# Designing an antibody Fv against a RelE/ParE family toxin

A tyrosine sits on a loop of the target site, offering a ring to pack against and a hydroxyl for hydrogen bonding. The target is a type II toxin-antitoxin system RelE/ParE family toxin from Idiomarinaceae.

Target sequence: MAYKLSSLAAEDFAEIYEYTLVNFGELHAQSYLLDLEKIMDLLVSSPMIGYECDDISEGVRRFNHNHHALFYRIIKKDNLSSDVVIVRILHQQMNPHLYFPS

Starting Fv: VH: QVQLQESGPGLVKPSQTLSLTCTVSGGSITDSKYSWSWIRQPPGKGLEWIGVINYKGLTLYSPSLKSRVSISWDTSKNQFSLKLSSVTPADTAVYYCARLNFLDKTPVFDYWGQGTMVTVSS VL: QSALTQPPSVSGTPGQSVTISCAGANNPNFSKVKVSWYQQLPGTAPKLMIYKNSKRPSGIPDRFSGSKSGNTASLTISGLQAEDEADYYCASWVDLPGPVFGTGTKLTVL

Computed backbone of the complex, before any changes:
């Protein structure tokens, strides 16, 4: 039972931390990233809570948190759990169609 | 035949903490298929989602209430609970507990308690 | 944050059809999400009537139907009966970590 960040999502995560650090300080940056990590843990245990976004990319789901949207895929395992791949973390004002390969 | 039942004080004074418990029977709150939610309805008004606790004990809260709300559970009693701090008369409402299920991969509240009225008044 | 917009009231006569709308308040994500509908009879808890825009749970009569087109979801009740007099709420997981409920519609059966 785990989540993984894609390479693009890892870059998204780092950019969010850097932006928040520069504009709001270290305490807010750490708090916001801890919140995002909590959401990722929740998505591992409750993967159907995000809504389907097949029009953006097949098999992608979206979960919104504050100013960002987490886009993820569910990788079914045969045991009692699913793995989750976080494919992007985008600001909600961004057009997600521009950030996914076709 | 899952049943949910809210319990707790019906009257709370301003600035105190509202505390409610939902007792679940006919199913387990640790069942991986379900999550457990609190929803409220001020008299004569609409429904407002408060928060959810999932089968692993992870919580999400409504942003408007997040600073004042805590949801917890006692798995040995098959109960989950709501605490809402620093209440005002605006928190007067019927409080429901409800089961969050996923029908055809879509979240729904398929079972609700009967609701308990909580009045915040001096 | 923002509730989904519903008319405050609708009315109909027995045997007719009524439609209750639910609009996403100009949220660009609403056109992409699924909507559920809840009936609340006076003095009772809400009851799930429709999920995933148009599907009925077991035990819900087929005179209750739902649809969604663009930025508007609709609940249609055909063959209106006196016991259908209730408040109706739409719900969607569009912007919050949980659902946003509609403003509610009181259905009166004349």
């Amino acid at each position: 039972m785990a989540y993984k960040l894609s390479s693009l999502a890892a870059e998204d995560f780092a950019e969010i931390y850097e932006y928040t650090l520069v504009n709001f300080g270290e305490l807010h940056a750490q708090s916001y990233l801890l919140d995002l990590e909590k959401i990722m843990d929740l998505l591992v245990s409750s993967p159907m809570i995000g809504y389907e976004c097949d029009d953006i990319s097949e098999g992608v789901r979206r979960f919104n948190h504050n100013h960002h949207a987490l886009f993820y895929r569910i990788i079914k395992k045969d045991n009692l759990s699913s793995d989750v791949v976080i494919v992007r973390i985008l600001h909600q004002q961004m057009n997600p169609h521009l950030y996914f390969p076709s | 035949q899952v049943q949910l039942q809210e319990s707790g004080p019906g009257l709370v004074k301003p600035s105190q903490t509202l505390s409610l418990t939902c007792t679940v029977s006919g199913g387990s709150i640790t069942d991986s298929k379900y999550s457990w939610s609190w929803i409220r309805q001020p008299p004569g008004k609409g429904l407002e989602w408060i928060g959810v606790i999932n089968y692993k004990g992870l919580t999400l809260y409504s942003p408007s209430l997040k600073s004042r709300v805590s949801i917890s559970w006692d798995t040995s009693k098959n109960q989950f609970s709501l605490k809402l701090s620093s209440v005002t008369p605006a928190d007067t409402a019927v409080y429901y507990c409800a089961r969050l299920n996923f029908l055809d991969k879509t979240p729904v509240f398929d079972y609700w308690g009967q609701g308990t009225m909580v009045t915040v008044s001096s | 944050q923002s509730a989904l917009t519903q008319p405050p009231s609708v009315s109909g006569t027995p045997g007719q059809s009524v439609t209750i709308s639910c609009a996403g308040a100009n949220n660009p994500n609403f056109s992409k999400v699924k909507v559920s509908w809840y009936q609340q009879l006076p003095g009772t808890a809400p009851k799930l009537m429709i999920y995933k825009n148009s599907k009925r749970p077991s035990g819900i009569p087929d005179r209750f139907s739902g649809s969604k087109s663009g930025n508007t979801a609709s609940l249609t009740i055909s063959g209106l009966q006196a016991e259908d007099e209730a408040d109706y709420y739409c719900a969607s997981w569009v912007d919050l970590p949980g659902p946003v409920f509609g403003t509610g519609t009181k259905l009166t059966v004349l």

Every structure and binding outcome described here is a computational prediction, not a measurement. Numbering runs sequentially along each chain and follows no antibody scheme. Binder residues are marked VH or VL, and unmarked residues belong to the target. Each variant is built from and compared with the working design, the best so far.

## 1. VL Pro28Asp

Q: What does VL Pro28Asp do in CDR-L1?

A: Predicted binding is about the same. Neither side chain keeps a contact with the target, which may explain the tolerance. The starting Fv remains the working design.

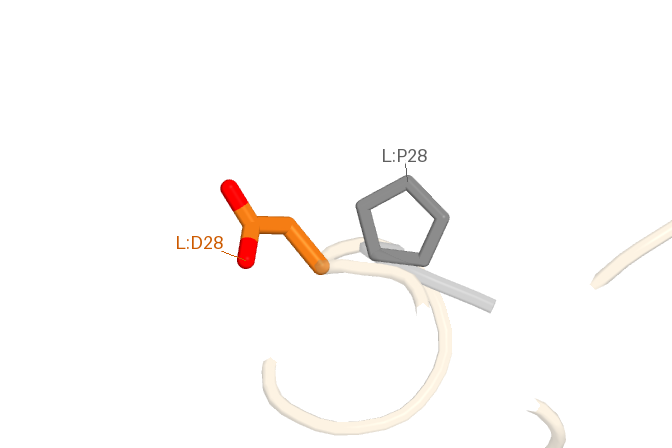
VL Pro28Asp, with the old side chain gray and the new one orange; target residues, blue in close-ups, are too distant to appear here. The close-ups each come from a single predicted structure, whose polar contacts are dashed; the text goes by what most predictions agree on, which may be fewer bonds.

## 2. VH Lys56Val, VH Phe102Ile, VL Pro97Val

Q: How do VH Lys56Val, VH Phe102Ile and VL Pro97Val fare together?

A: The variant scores far below the working design and is dropped. Beforehand, VH Lys56 rests against Ser45, VH Phe102 against Met48 and Ile49, and VL Pro97 against Phe63. Beta-branched replacements may fit these surfaces poorly, but the variant cannot be placed reliably, and no single substitution can be blamed.

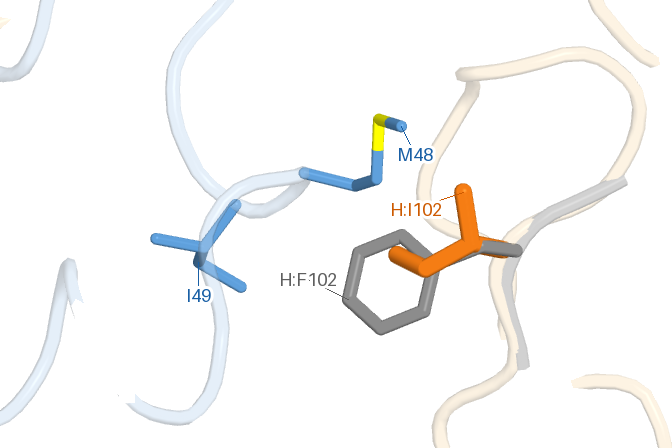
VH Phe102Ile, overlaid on the earlier pose, beside target Met48 and Ile49.

## 3. VH Asn54Arg, VH Phe102Glu

Q: What happens when VH Asn54Arg and VH Phe102Glu introduce charges?

A: Predicted binding is much weaker, so neither is kept. VH Asn54 originally hydrogen-bonds to Ser45 and Ser46, whereas the variant has no dependable pose. Arginine may be too long for those serines, and glutamate probably suits nonpolar Met48 and Ile49 less than phenylalanine does.

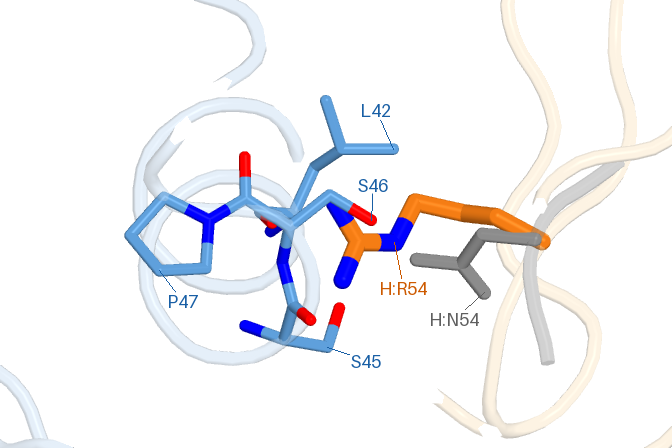
VH Asn54Arg, overlaid on the earlier pose, near target Leu42, Ser45, Ser46 and Pro47.

## 4. VH Tyr55Arg, VH Leu60Val, VH Leu100Lys

Q: What follows from VH Tyr55Arg, VH Leu60Val and VH Leu100Lys?

A: The set is predicted to diminish binding sharply and is discarded. In the working design, VH Tyr55 meets Ser45, VH Leu60 lies against Leu42 and Phe63, and VH Leu100 grazes Ile49. Lost hydrophobic packing or added charge could be responsible, though the new arrangement is unresolved.

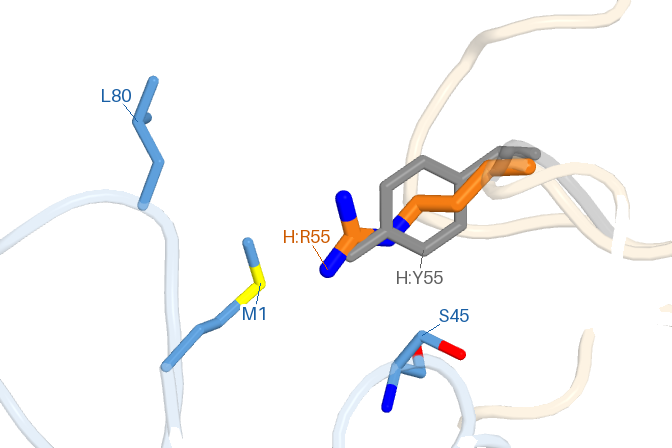
VH Tyr55Arg, overlaid on the earlier pose, with target Met1, Ser45 and Leu80.

## 5. VL Asn29Asp, VL Val33Pro, VL Asp95Asn

Q: How does the design respond to VL Asn29Asp, VL Val33Pro and VL Asp95Asn?

A: Predicted binding is stronger, and this variant becomes the working design. Where VL Asn29 simply leans on Tyr51, the aspartate hydrogen-bonds to it and forms a salt bridge with Arg62. VL Pro33 preserves the valine's packing against Tyr51, and VL Lys32 now joins in. VL position 95 has no lasting contact before or after. The charge pair is a plausible contributor, but its effect is not isolated.

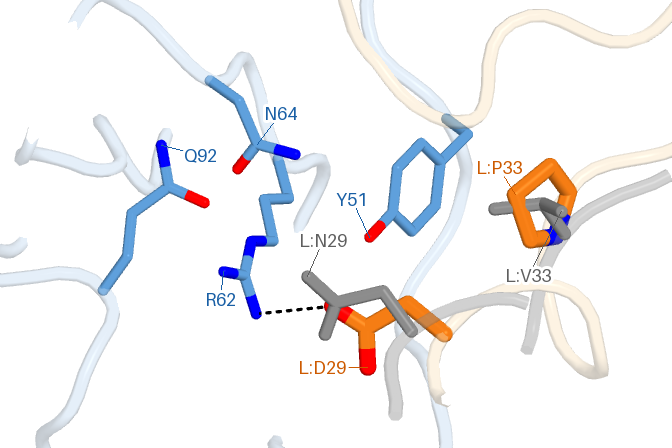
VL Asn29Asp and VL Val33Pro with target Tyr51, Arg62, Asn64 and Gln92.

## 6. VH Leu60Lys, VL Lys34Arg

Q: What is the effect of VH Leu60Lys with VL Lys34Arg?

A: The pair scores far below the working design, which stands. VL Lys34 only brushes Glu52, while VH Leu60 covers Leu42 and Phe63. A charge on that hydrophobic patch seems the likelier problem, although there is no trustworthy pose to check.

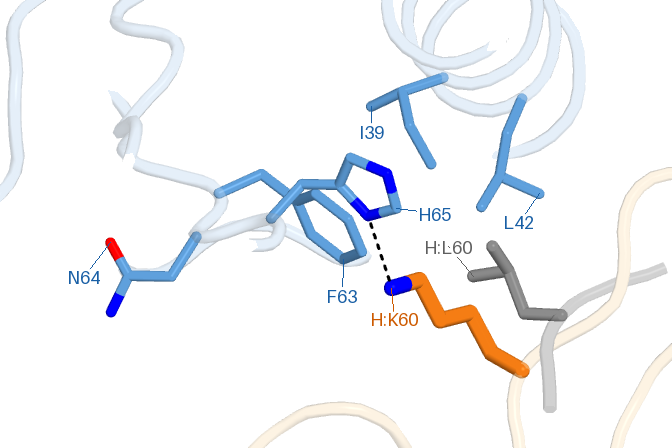
VH Leu60Lys near target Ile39, Leu42, Phe63 and His65.

## 7. VL Pro97Phe

Q: What does VL Pro97Phe do in CDR-L3?

A: It is predicted to diminish binding and is not kept. The proline lightly touches Ile49 and Phe63, but the larger phenylalanine finds no stable partner. Proline's compact ring or its restraint on the backbone may suit this loop better.

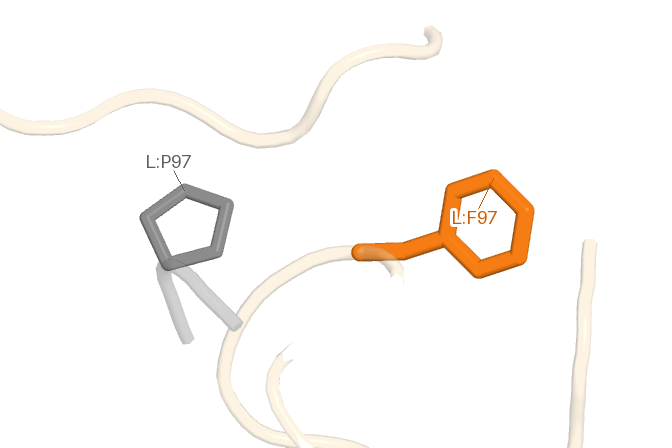
VL Pro97Phe, with the old binder overlaid on the new pose and no target residue close enough to draw.

## 8. VH Phe102Thr, VL Pro97Leu

Q: How do VH Phe102Thr and VL Pro97Leu perform?

A: Predicted binding is far weaker, and both are set aside. Threonine offers Met48 and Ile49 less nonpolar surface than phenylalanine, while leucine replaces the proline near Ile49 and Phe63. Either could matter, and the variant's placement is too uncertain to tell.

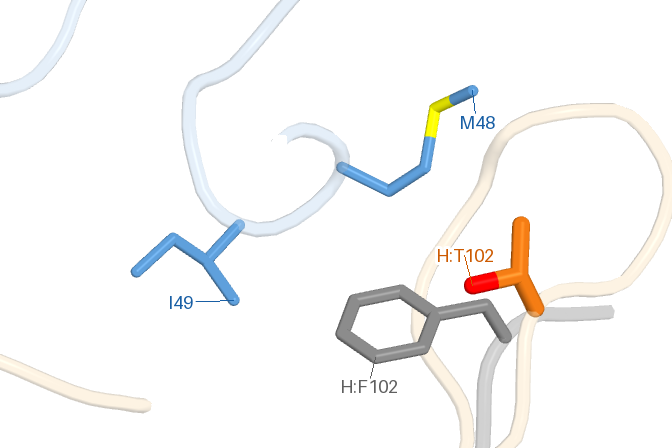
VH Phe102Thr beside target Met48 and Ile49.

## 9. VL Asp29Asn, VL Lys32Ser, VL Asn95Asp

Q: What if the reversions VL Asp29Asn and VL Asn95Asp accompany VL Lys32Ser?

A: The variant scores about level with the working design, which is retained. VL Asn29 makes only glancing contacts in place of the Tyr51 hydrogen bond and Arg62 salt bridge. VL Ser32 still meets Tyr51 but lacks the lysine's salt bridge to Asp55, and VL position 95 stays unengaged. Perhaps VL Pro33 accounts for much of variant 5's gain, or the serine offsets the reversions.

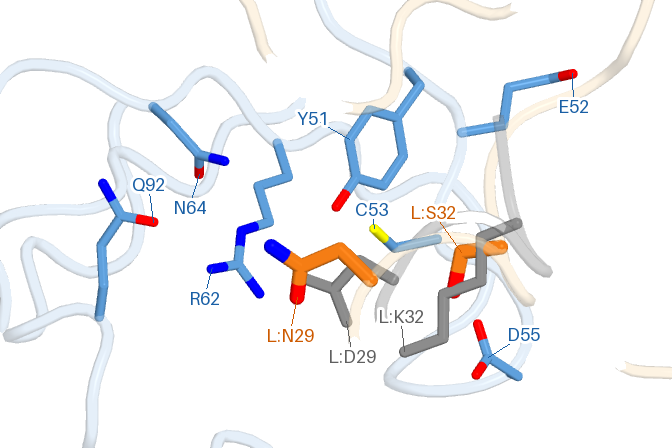
VL Lys32Ser and VL Asp29Asn with target Tyr51, Asp55, Arg62 and their neighbours.

## 10. VL Trp93Gly

Q: What comes of VL Trp93Gly in CDR-L3?

A: It is predicted to boost binding and enters the working design. The tryptophan only skims Ile49 and Tyr51, and glycine holds no contact, but the pose shifts. VH Tyr55 gains a hydrogen bond to the Ser45 backbone, and VL Asp29 adds packing and a backbone hydrogen bond with Arg62. Meanwhile, VL Lys32 stops packing against Tyr51 and Asp55, and VL Val94 loses a backbone hydrogen bond to Asn64. Removing bulk may let the Fv settle more favorably.

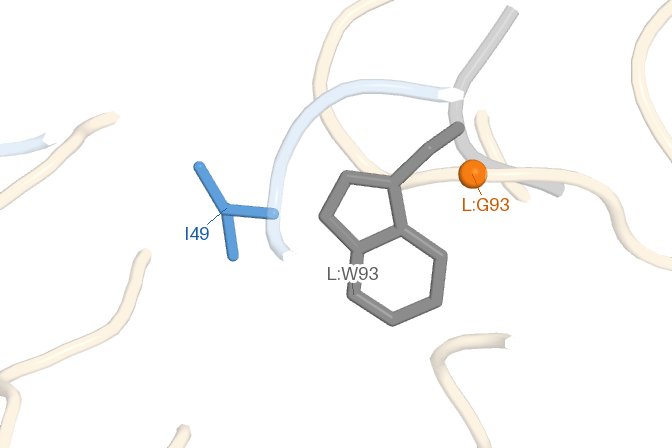
VL Trp93Gly beside target Ile49.

## 11. VH Leu58Ala, VH Leu100Phe

Q: How does VH Leu58Ala combine with VH Leu100Phe?

A: The result scores far below the working design and is dropped. VH Leu58 sits against Asp41 and Leu42 on a target helix, which alanine may not reach. Phenylalanine could also crowd the spot where VH Leu100 grazes Ile49. No reliable complex emerges to distinguish these explanations.

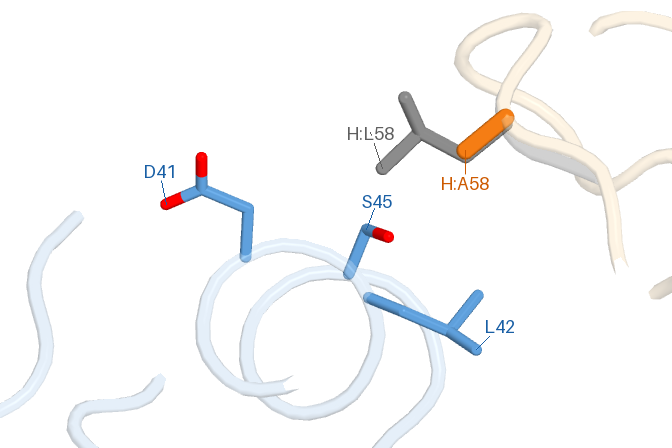
VH Leu58Ala, overlaid on the earlier pose, with target Asp41, Leu42 and Ser45.

## 12. VH Phe102Trp, VH Pro107Arg, VL Phe30Leu

Q: What about VH Phe102Trp, VH Pro107Arg and VL Phe30Leu?

A: Together they are predicted to diminish binding greatly, and none carries forward. Beforehand, VH Phe102 covers Met48 and Ile49, VH Pro107 brushes Met48, and VL Phe30 lies against Met94, Asn95 and Pro96. The new contacts are uncertain, but crowding around Met48 or losing the VL ring could be costly.

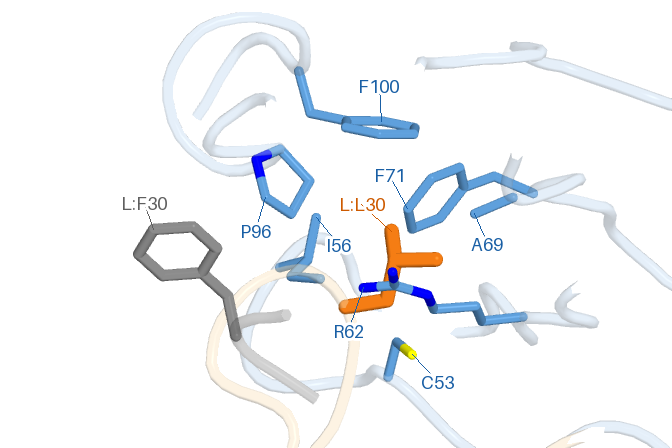
VL Phe30Leu, overlaid on the earlier pose, among target residues including Ile56, Arg62, Phe71 and Pro96.

## 13. VH Asn54Leu, VH Lys56Glu

Q: What do VH Asn54Leu and VH Lys56Glu do in CDR-H2?

A: Predicted binding becomes much weaker, so the working design stays. Leucine cannot reproduce the asparagine's side-chain hydrogen bonding near Ser45 and Ser46, and glutamate reverses the charge resting against Ser45. Without a credible pose, both remain possible causes.

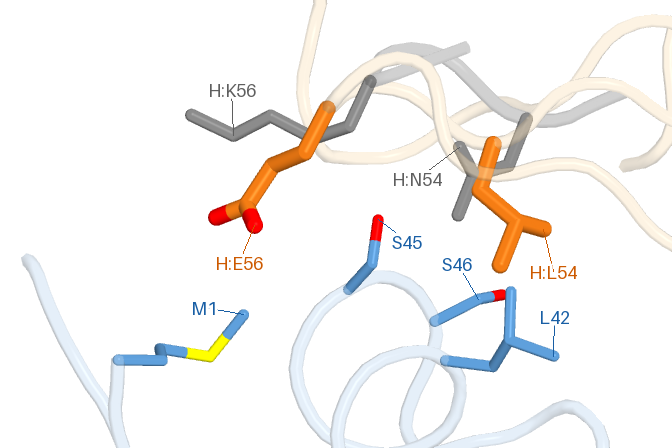
VH Asn54Leu and VH Lys56Glu with target Met1, Leu42, Ser45 and Ser46.

## 14. VH Ser35Ala, VL Lys32Ser

Q: How does VH Ser35Ala fare alongside VL Lys32Ser?

A: This variant scores above the working design and replaces it. VL Ser32 trades the lysine's Asp55 salt bridge for a hydrogen bond and nestles against Tyr51 and Cys53. VH Ala35 gives up a faint touch on Ser46. Elsewhere, VH Phe102 leaves Ile49, and VL Asp29 loses hydrogen bonds to Arg62 and Asn64. A small polar residue may fit the Tyr51 loop better, though the alanine could also contribute.

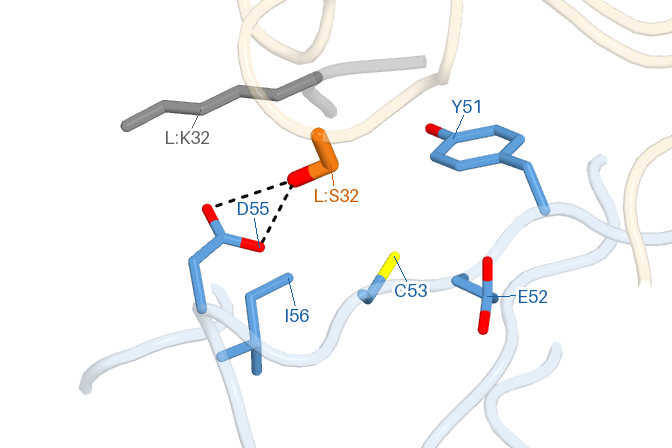
VL Lys32Ser with target Tyr51, Glu52, Cys53, Asp55 and Ile56.

## 15. VH Tyr55Ala, VH Phe102Asn, VL Ser32Lys

Q: What results from VH Tyr55Ala, VH Phe102Asn and VL Ser32Lys?

A: Predicted binding is far weaker, and the set is rejected. VH Ala55 loses the tyrosine's packing and hydrogen bond at Ser45, VH Asn102 still meets Met48 but is polar, and VL Lys32 only skims Tyr51 and Asp55. In the shifted pose, VH Lys105 reaches Glu52 and VL Asp29 regains hydrogen bonds to Arg62 and Asn64, apparently too little to compensate.

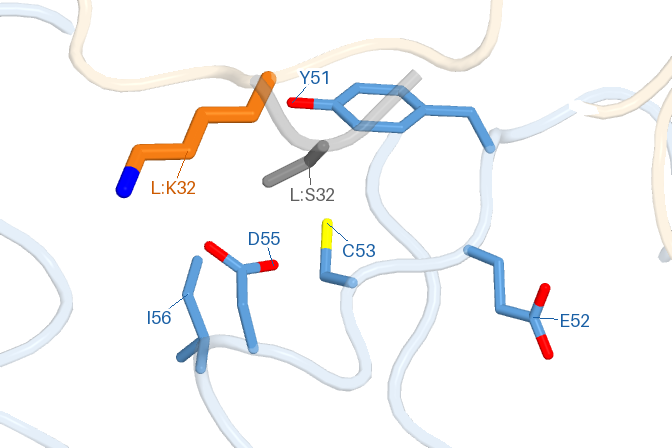
VL Ser32Lys with target Tyr51, Glu52, Cys53, Asp55 and Ile56.

## 16. VL Pro28Asp

Q: What does VL Pro28Asp do in the current background?

A: Predicted binding is again essentially unchanged, and the substitution is not adopted. Neither residue engages the target. VL Phe30 gains packing against Met94, Asn95 and Pro96, while VL Ser32 loses Tyr51, Cys53 and Asp55, changes that may cancel out.

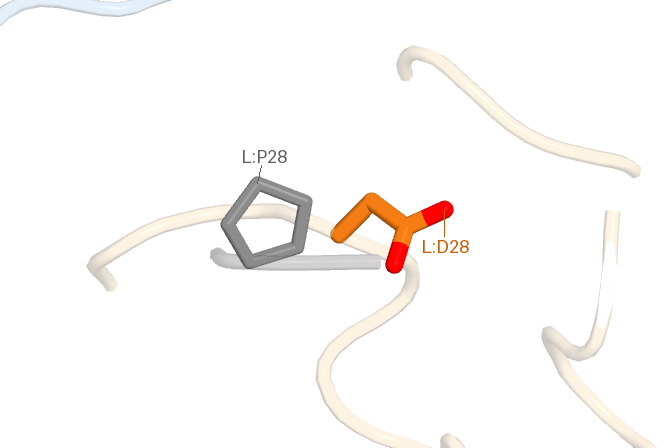
VL Pro28Asp, with no target residue near enough to draw.

## What this target wants from a binder

Variant 14 is the best design overall. It scores far above the start, and its interface is confidently predicted. It carries VH Ser35Ala, VL Asn29Asp, VL Lys32Ser, VL Val33Pro, VL Trp93Gly and VL Asp95Asn.

Final Fv: VH: QVQLQESGPGLVKPSQTLSLTCTVSGGSITDSKYAWSWIRQPPGKGLEWIGVINYKGLTLYSPSLKSRVSISWDTSKNQFSLKLSSVTPADTAVYYCARLNFLDKTPVFDYWGQGTMVTVSS VL: QSALTQPPSVSGTPGQSVTISCAGANNPDFSSPKVSWYQQLPGTAPKLMIYKNSKRPSGIPDRFSGSKSGNTASLTISGLQAEDEADYYCASGVNLPGPVFGTGTKLTVL

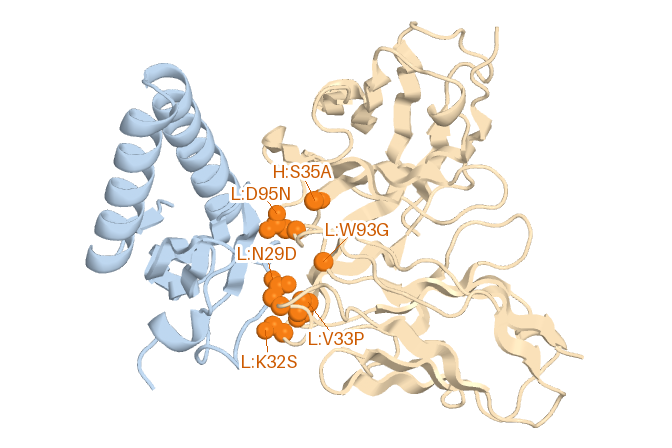
The final complex, with the target pale blue, the binder pale orange and side chains that differ from the start as orange spheres.

On VH, the predictions favor hydrogen-bonding partners for the target's serines: VH Asn54 for Ser45 and Ser46, and VH Tyr55 for the Ser45 backbone, with VH Lys56 alongside. They also favor hydrophobic cover from VH Leu58 at Leu42, VH Leu60 at Phe63 and VH Phe102 at Met48. VH Lys105 adds contacts with Met48 and Arg61.

On VL, they favor compact VL Ser32 and VL Pro33 against Tyr51. Acidic VL Asp29 pairs with Arg62, although variant 9 suggests this is dispensable, and basic VL Lys52 pairs with Glu52. Glycine in place of VL Trp93 is the only gain isolated to one substitution. The following stretch, VL Val94 to VL Pro97, contacts Ile49, Tyr51, Phe63 and Asn64.

The predictions argue against phenylalanine at VL position 97. They also disfavor putting charges on the hydrophobic patches, trimming the CDR-H2 contact residues and replacing VH Phe102, though these warnings rest on variants with several substitutions at once.